A phenylalanine sits in a loop of the target, a STAS domain-containing protein from Phycisphaerae, beside helices rich in leucine, isoleucine and valine. A three-helix minibinder is modelled against this surface.

Target: MQPDSTGQSMFVTPRVEGRCLTLRLRGPSINERESFIITTEAAKSIEAADDVCAFLVLDMQEISFISSMGIGMLLDLRKRATARKMKIVLANVGDQLNTLLSIVKLEKLLSVCNSERDLKRALR

Starting binder: DEEREFVEVLKSLSKRDIAEIRREARELVREMDRNGDDDDDAMEILERVFERLFRILRRLMRRRRRRRR

Predicted complex (target, then binder):
């Protein structure tokens, strides 16, 4: 992991590809401190995104644990993406978050994609 | 280690706990459908559902720690 001169890449690694703003969230855990920092860094990327960006992809492959504060962060990022007319997509979601979502049966509200095919379909 | 215990407790939820959580989630989703597709309402509903789930999990973690004494 390489921090940039602003420190903005310590917890969020942004990448723009076509119509997608992809944010890799640095793990392994998202607790209170990580939630605050990720929200701050992600909000800057979301606000700076080109108007052609239609998708905010959160790459969760490094995340093995998320706290209740981290869930709140995901919902806040969804709200910010919606305000910019971007659809939020959660990619490479680990076992813990998958289990949480399956218990409440609310996967549709958070657009989870755990395969390359699902992701390609969601990004249409 | 504490995060690992959280995941283990989450996977060991009883059918009764899961059914209760799902019942509350379904009721909240039905309320959201009646009020339309407002993103602010959906976000509040999700927050409430997850707050309840985490509260149950914290309670179960405390009981598990007491039994290990």
């Amino acid at each position: 992991m390489q921090p940039d001169s602003t420190g903005q890449s310590m917890f969020v690694t942004p990448r723009v590809e076509g119509r997608c703003l992809t944010l890799r969230l640095r793990g392994p855990s998202i607790n209170e401190r990580e939630s605050f920092i990720i929200t701050t860094e992600a909000a800057k990327s979301i606000e700076a995104a080109d108007d052609v960006c239609a998708f905010l992809v959160l790459d969760m492959q490094e995340i093995s644990f998320i706290s209740s504060m981290g869930i709140g962060m995901l919902l806040d990022l969804r709200k910010r993406a919606t305000a910019r007319k971007m659809k939020i997509v959660l990619a490479n979601v680990g076992d813990q978050l998958n289990t949480l979502l399956s218990i409440v049966k609310l996967e549709k509200l958070l657009s989870v994609c755990n395969s390359e095919r699902d992701l390609k379909r969601a990004l249409r | 280690d504490e995060e690992r215990e959280f995941v283990e407790v989450l996977k060991s939820l009883s059918k009764r706990d899961i059914a209760e959580i799902r019942r509350e989630a379904r009721e909240l989703v039905r309320e959201m459908d009646r009020n339309g597709d407002d993103d602010d309402d959906a976000m509040e509903i999700l927050e409430r559902v997850f707050e309840r789930l985490f509260r149950i999990l914290r309670r179960l973690m405390r009981r598990r720690r007491r039994r290990r004494r």

Every structure and change in binding here is computed, not measured in a laboratory. Each step makes substitutions in the baseline, the best binder so far.

The first step, L46->E/F50->L, alters helix 3, where L46 lies against target L75, L106 and L109, and F50 against target I71 and V104. According to the prediction, the binder becomes worse at holding the target. No reliable pose emerges; burying a charge among leucines is a likely cost.

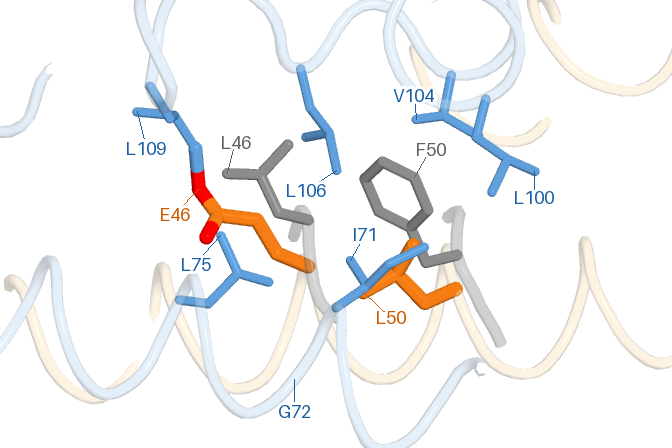
L46->E/F50->L near target I71, L75, V104 and L109, with old side chains gray, new ones orange and target residues blue. Throughout, dashed lines are the polar contacts of just the one model drawn; the discussion ignores those that don't recur across predictions.

In E3->R/L53->E, helix 1's E3 starts out hydrogen-bonded to target S29 and N31, while helix 3's L53 touches target L100. Predicted binding comes out far weaker than the baseline's. The placement is uncertain, but the charge reversal and the glutamate facing a nonpolar surface are both suspects.

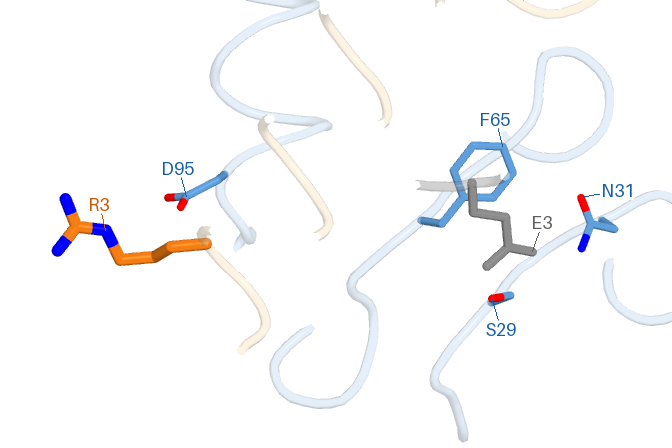
E3->R, laid onto the earlier pose, near target S29, N31 and F65.

Next comes V7->Y/D37->G/E47->M. V7 rests on target Q96, the loop residue D37 has no lasting contact, and E47 grazes target L75. The modelled interface is plausibly more stable, and this becomes the baseline. Y7 hydrogen-bonds to the target's S64 backbone and covers Q96 and L97, M47 meets target I71 and G72, and G37 skims target R78 and K79. Both the longer aromatic reach and the loss of a charge near nonpolar residues may help.

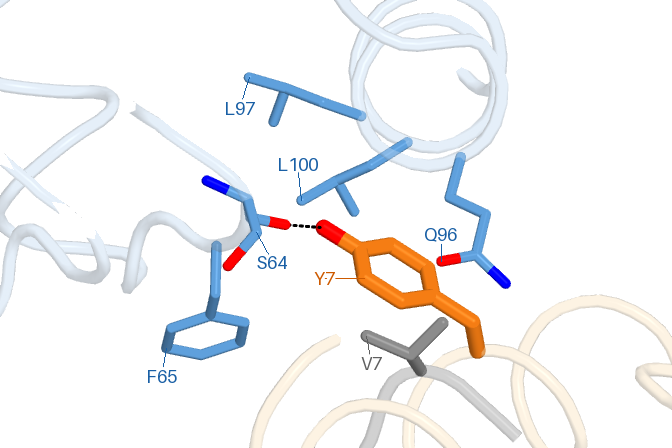
V7->Y near target S64, Q96 and L97.

F6->Y/D33->I changes a helix 1 ring that contacts target F65 and L100, and a helix 2 aspartate lightly touching target R78, K108 and L109. The predicted effect on binding is strongly unfavorable. With no dependable pose the cause is unclear, though an acid may suit those basic neighbors better than isoleucine.

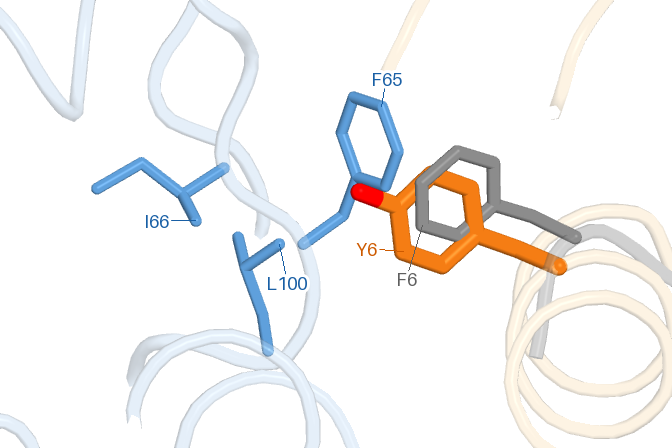
F6->Y near target F65 and L100.

F6->Y/R22->K/R26->E pairs the same ring substitution with two on helix 2. R22 hydrogen-bonds to the backbone of target S102 and I103, close to the like-charged target K105; R26 has no steady partner. Introduced into the baseline, the trio produces a large predicted loss in binding, again without a trustworthy pose. Y6 is common to this loss and the previous one, so its hydroxyl may fit poorly in this setting.

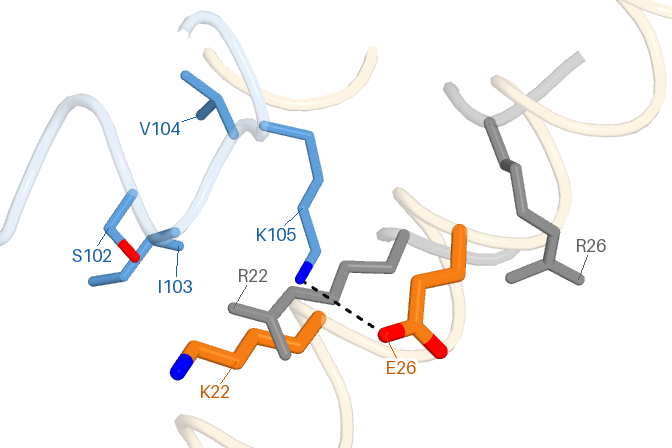
R22->K/R26->E near target S102, I103 and K105.

In E3->S/D33->L/L53->I, E3 is bonded to target S29 and S64, D33 borders target R78 and K108, and L53 now lacks a stable contact. Given these substitutions, the model expects greatly diminished binding. It cannot place the binder with confidence; losing both acids is one possible cause.

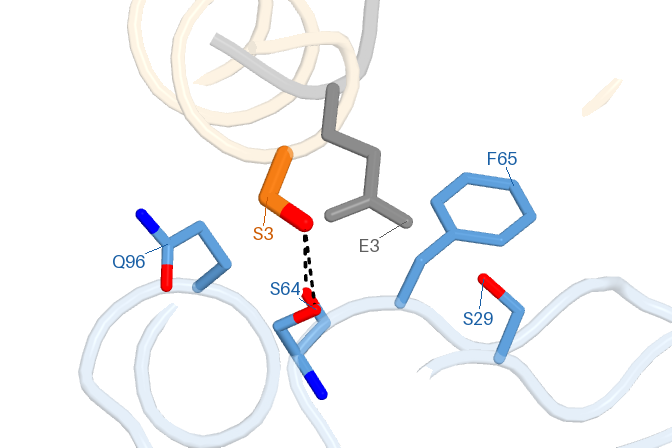
E3->S near target S29, S64 and F65.

R22->K/R26->E/M32->I revisits the two arginines, along with M32, which touches target L109 and bonds through its backbone to target R78. The prediction makes the binder no better or worse at holding the target, so the baseline stays. K22 only brushes target I103, E26 reaches target K105, and I32 still meets target L109. Lost hydrogen bonds and a new contact may cancel.

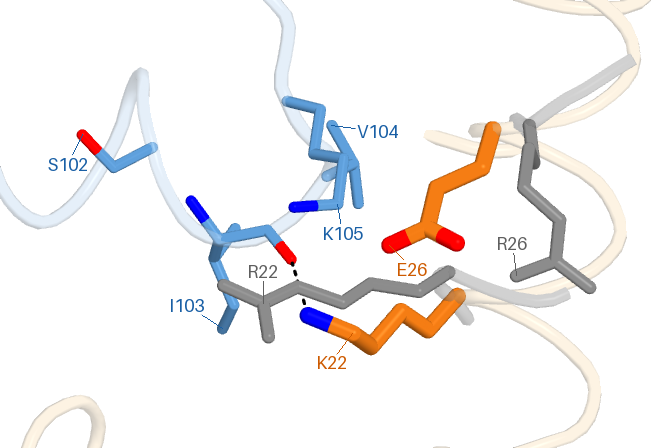
R22->K/R26->E near target I103 and K105.

R22->S/D40->E replaces the backbone-bonding arginine and a helix 3 aspartate salt-bridged to target K79. Computed binding comes out weaker than the baseline's. S22 retains a hydrogen bond to the target's I103 backbone but no packing, and E40 loses the bridge. Side-chain length seems to matter even when charge is conserved.

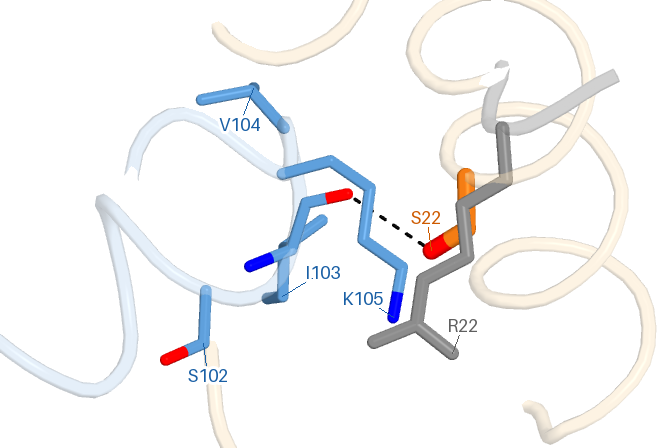
R22->S near target S102 and I103.

R30->D/D33->I/L53->F changes two residues without regular contacts, R30 and L53, plus the aspartate near target R78 and K108. The predicted interface is plausibly much less stable, and no clear pose is found. Every variant replacing D33 has fared badly, though none tests it alone.

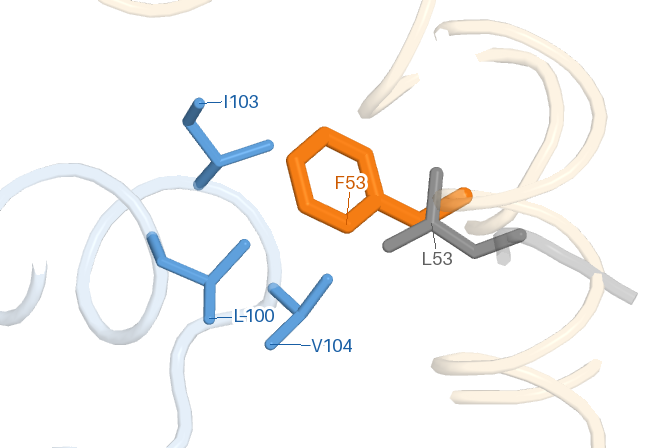
L53->F near target L100, I103 and V104.

F50->V/L53->F moves a ring along helix 3. F50 lies on target I71, V104 and L106, while L53 makes no consistent contact. The computed effect on binding is favorable, and the pair is carried forward. V50 fits against target S68 and I71, and F53 reaches target I103 and V104. The smaller valine may make room for the ring one turn away, which would help explain why F53 fares differently here.

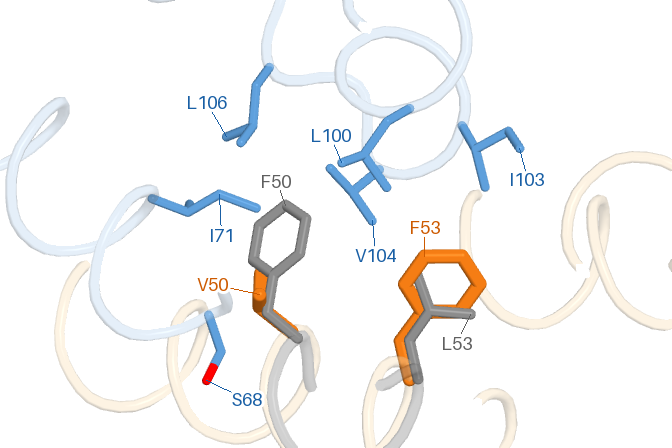
F50->V/L53->F near target S68, I71, I103 and V104.

R22->K/V29->A alters helix 2, where R22 bonds to the target backbone and V29 leans on target K108 and L109. Introduced into the baseline, it produces a predicted loss in binding. K22 keeps only its contact with target I103, and A29 only that with target K108. Alanine is probably too small to cover the target's L109.

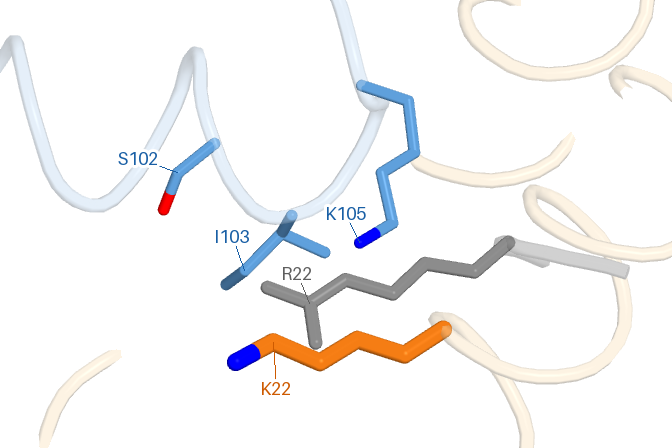
R22->K near target S102, I103 and K105.

In V9->A/R26->E/L46->Y, neither V9 nor R26 engages the target steadily, and L46 only skims target L75, L106 and L109. The model expects improved binding, making this the baseline. A9 remains uninvolved, E26 forms a salt bridge with target K105, and Y46 fills in against target L75, V104 and L109, hydrogen-bonding to the V104 backbone. Opposite charges and fuller packing probably contribute, but neither is isolated.

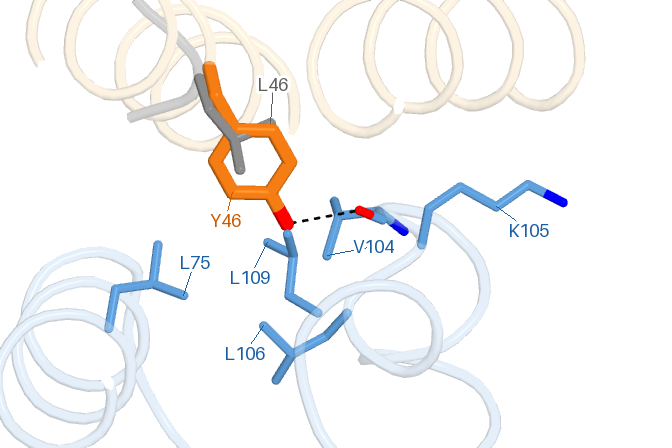
L46->Y near target L75, V104 and L109.

L10->H/F53->L/F54->N changes three nonpolar residues that all touch target L100. L10 and F53 also meet target I103, and F54 spans target F65 through S68 and I71. According to the prediction, the binder becomes far worse at holding the target. No credible pose results, probably because histidine and asparagine bring polar groups into the hydrophobic core of the interface.

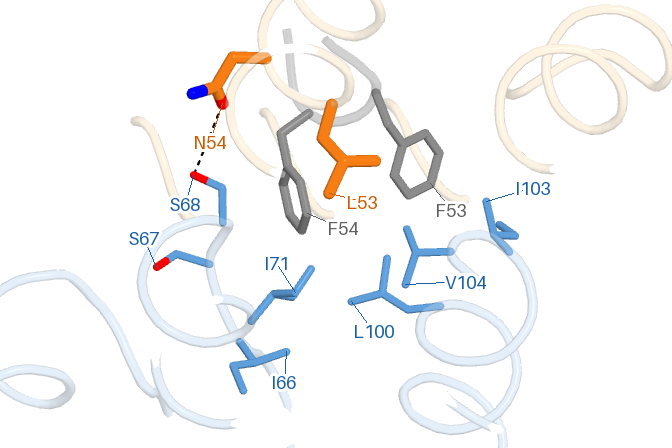
F53->L/F54->N near target S68, I71, L100 and I103.

In E3->P/R22->K, E3 hydrogen-bonds to target S64 and touches target F65, while R22 now simply rests on target I103 and K105. Predicted binding comes out about equal, and the baseline stays. P3 still meets target F65, and K22 keeps both of arginine's contacts. Proline is often tolerated in a helix's first turn, and the lost hydrogen bond appears dispensable.

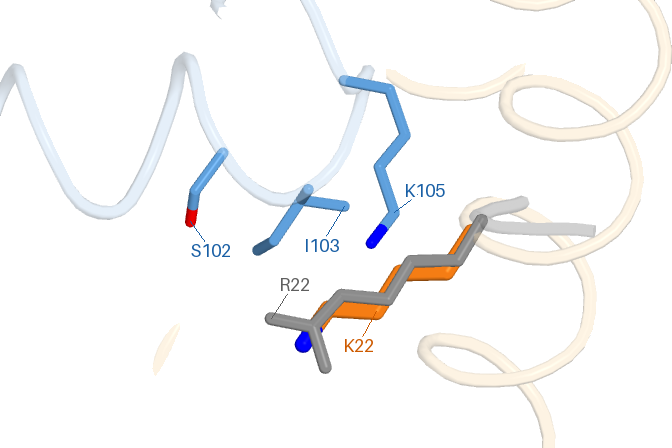
R22->K near target I103 and K105.

E26->D/V29->R alters the salt bridge to target K105 and the valine on target K108 and L109. The modelled interface is plausibly much less stable. D26 preserves the bridge, but R29 only grazes target K105 and L109. A bulky positive side chain among lysines is the likelier problem, although aspartate may also weaken the helix.

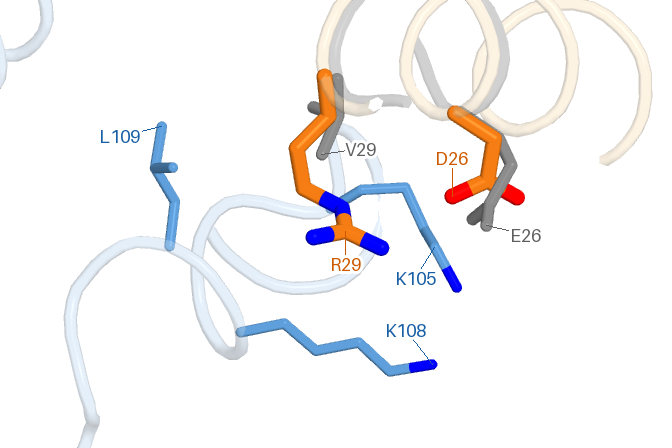
E26->D/V29->R near target K105, K108 and L109.

In F6->Y/K11->R/F53->L, F6 contacts target F65 and L100, K11 has no steady partner, and F53 covers target L100, I103 and V104. The predicted effect is neutral, leaving the baseline unchanged. Y6 keeps target F65, R11 brushes target Q96, and L53 keeps target I103. The thinner contacts do not explain the tie, but Y6 evidently depends on context and cannot be blamed outright for the earlier losses.

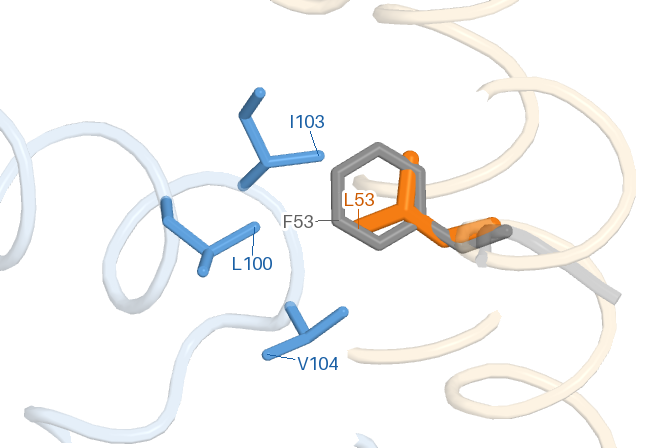
F53->L near target L100, I103 and V104.

E3->Y/V29->P replaces the glutamate beside target S64 and F65 and the valine against target K108 and L109. Introduced into the baseline, it produces a computed loss in binding. Y3 hydrogen-bonds to target S29 and touches target F65, and P29 retains valine's partners. The contacts reveal little, but a proline within helix 2 could strain it.

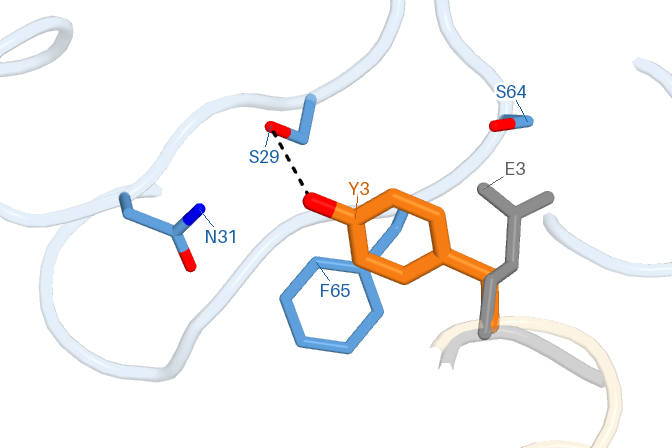
E3->Y near target S29, S64 and F65.

L10->M/F54->Y/R58->H changes the leucine on target L100 and I103, the ring spanning the target's F65 loop, and an arginine without lasting contacts. The model expects essentially unaltered binding, so the baseline holds. M10 adds target T99, Y54 hydrogen-bonds to the target's I66 backbone, and H58 stays uninvolved. Preserving nonpolar bulk probably preserves the fit.

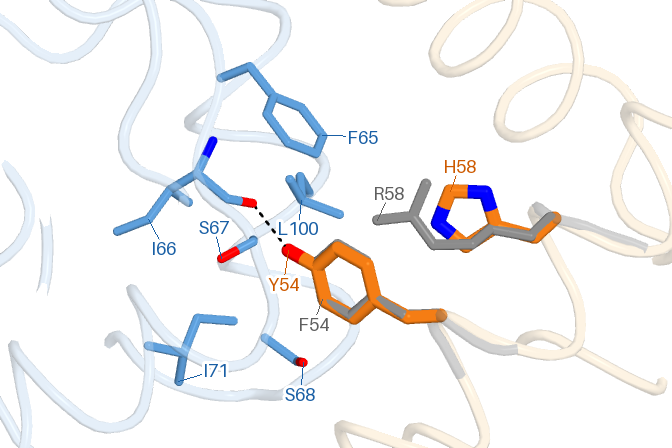
F54->Y/R58->H near target F65, I66, S68 and L100.

The best design carries V7->Y/V9->A/R26->E/D37->G/L46->Y/E47->M/F50->V/L53->F. It has a confidently modelled interface and is predicted to bind far better than the start.

Final binder: DEEREFYEALKSLSKRDIAEIRREAEELVREMDRNGGDDDDAMEIYMRVVERFFRILRRLMRRRRRRRR

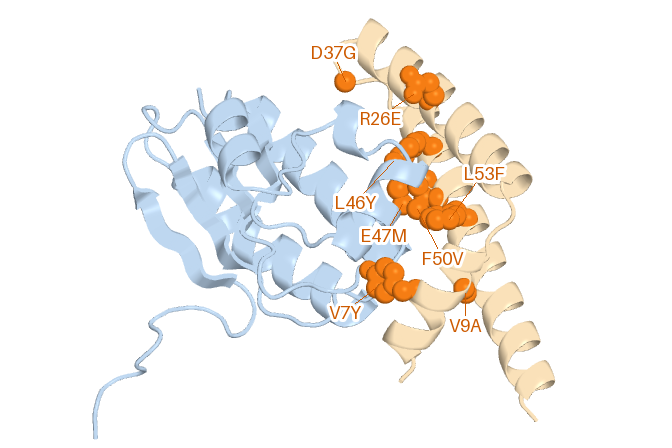
The final complex, with the target pale blue, the binder pale orange and side chains that differ from the start as orange spheres.

The predictions favor a nonpolar face over the target's F65, I71, L75, L100, I103, V104 and L109. On the binder, that means aromatic rings at 6 and 54, leucine or methionine at 10, methionine at 43 and 47, and valine at 29. A small residue at 50 works with phenylalanine at 53, where leucine can also serve. Tyrosines at 7 and 46 combine packing with hydrogen bonds to the target's backbone.

Around the rim, the predictions favor acids facing the target's basic residues: binder E26 at target K105, binder D40 at target K79 and, less certainly, binder D33 near target R78 and K108. Binder position 22 seems to prefer a long side chain. Since substitutions always came in groups, the warnings are inferences too: avoid charged or small polar residues at binder positions 10, 46, 53 and 54, nonpolar replacements at 33, and alanine, arginine or proline at 29.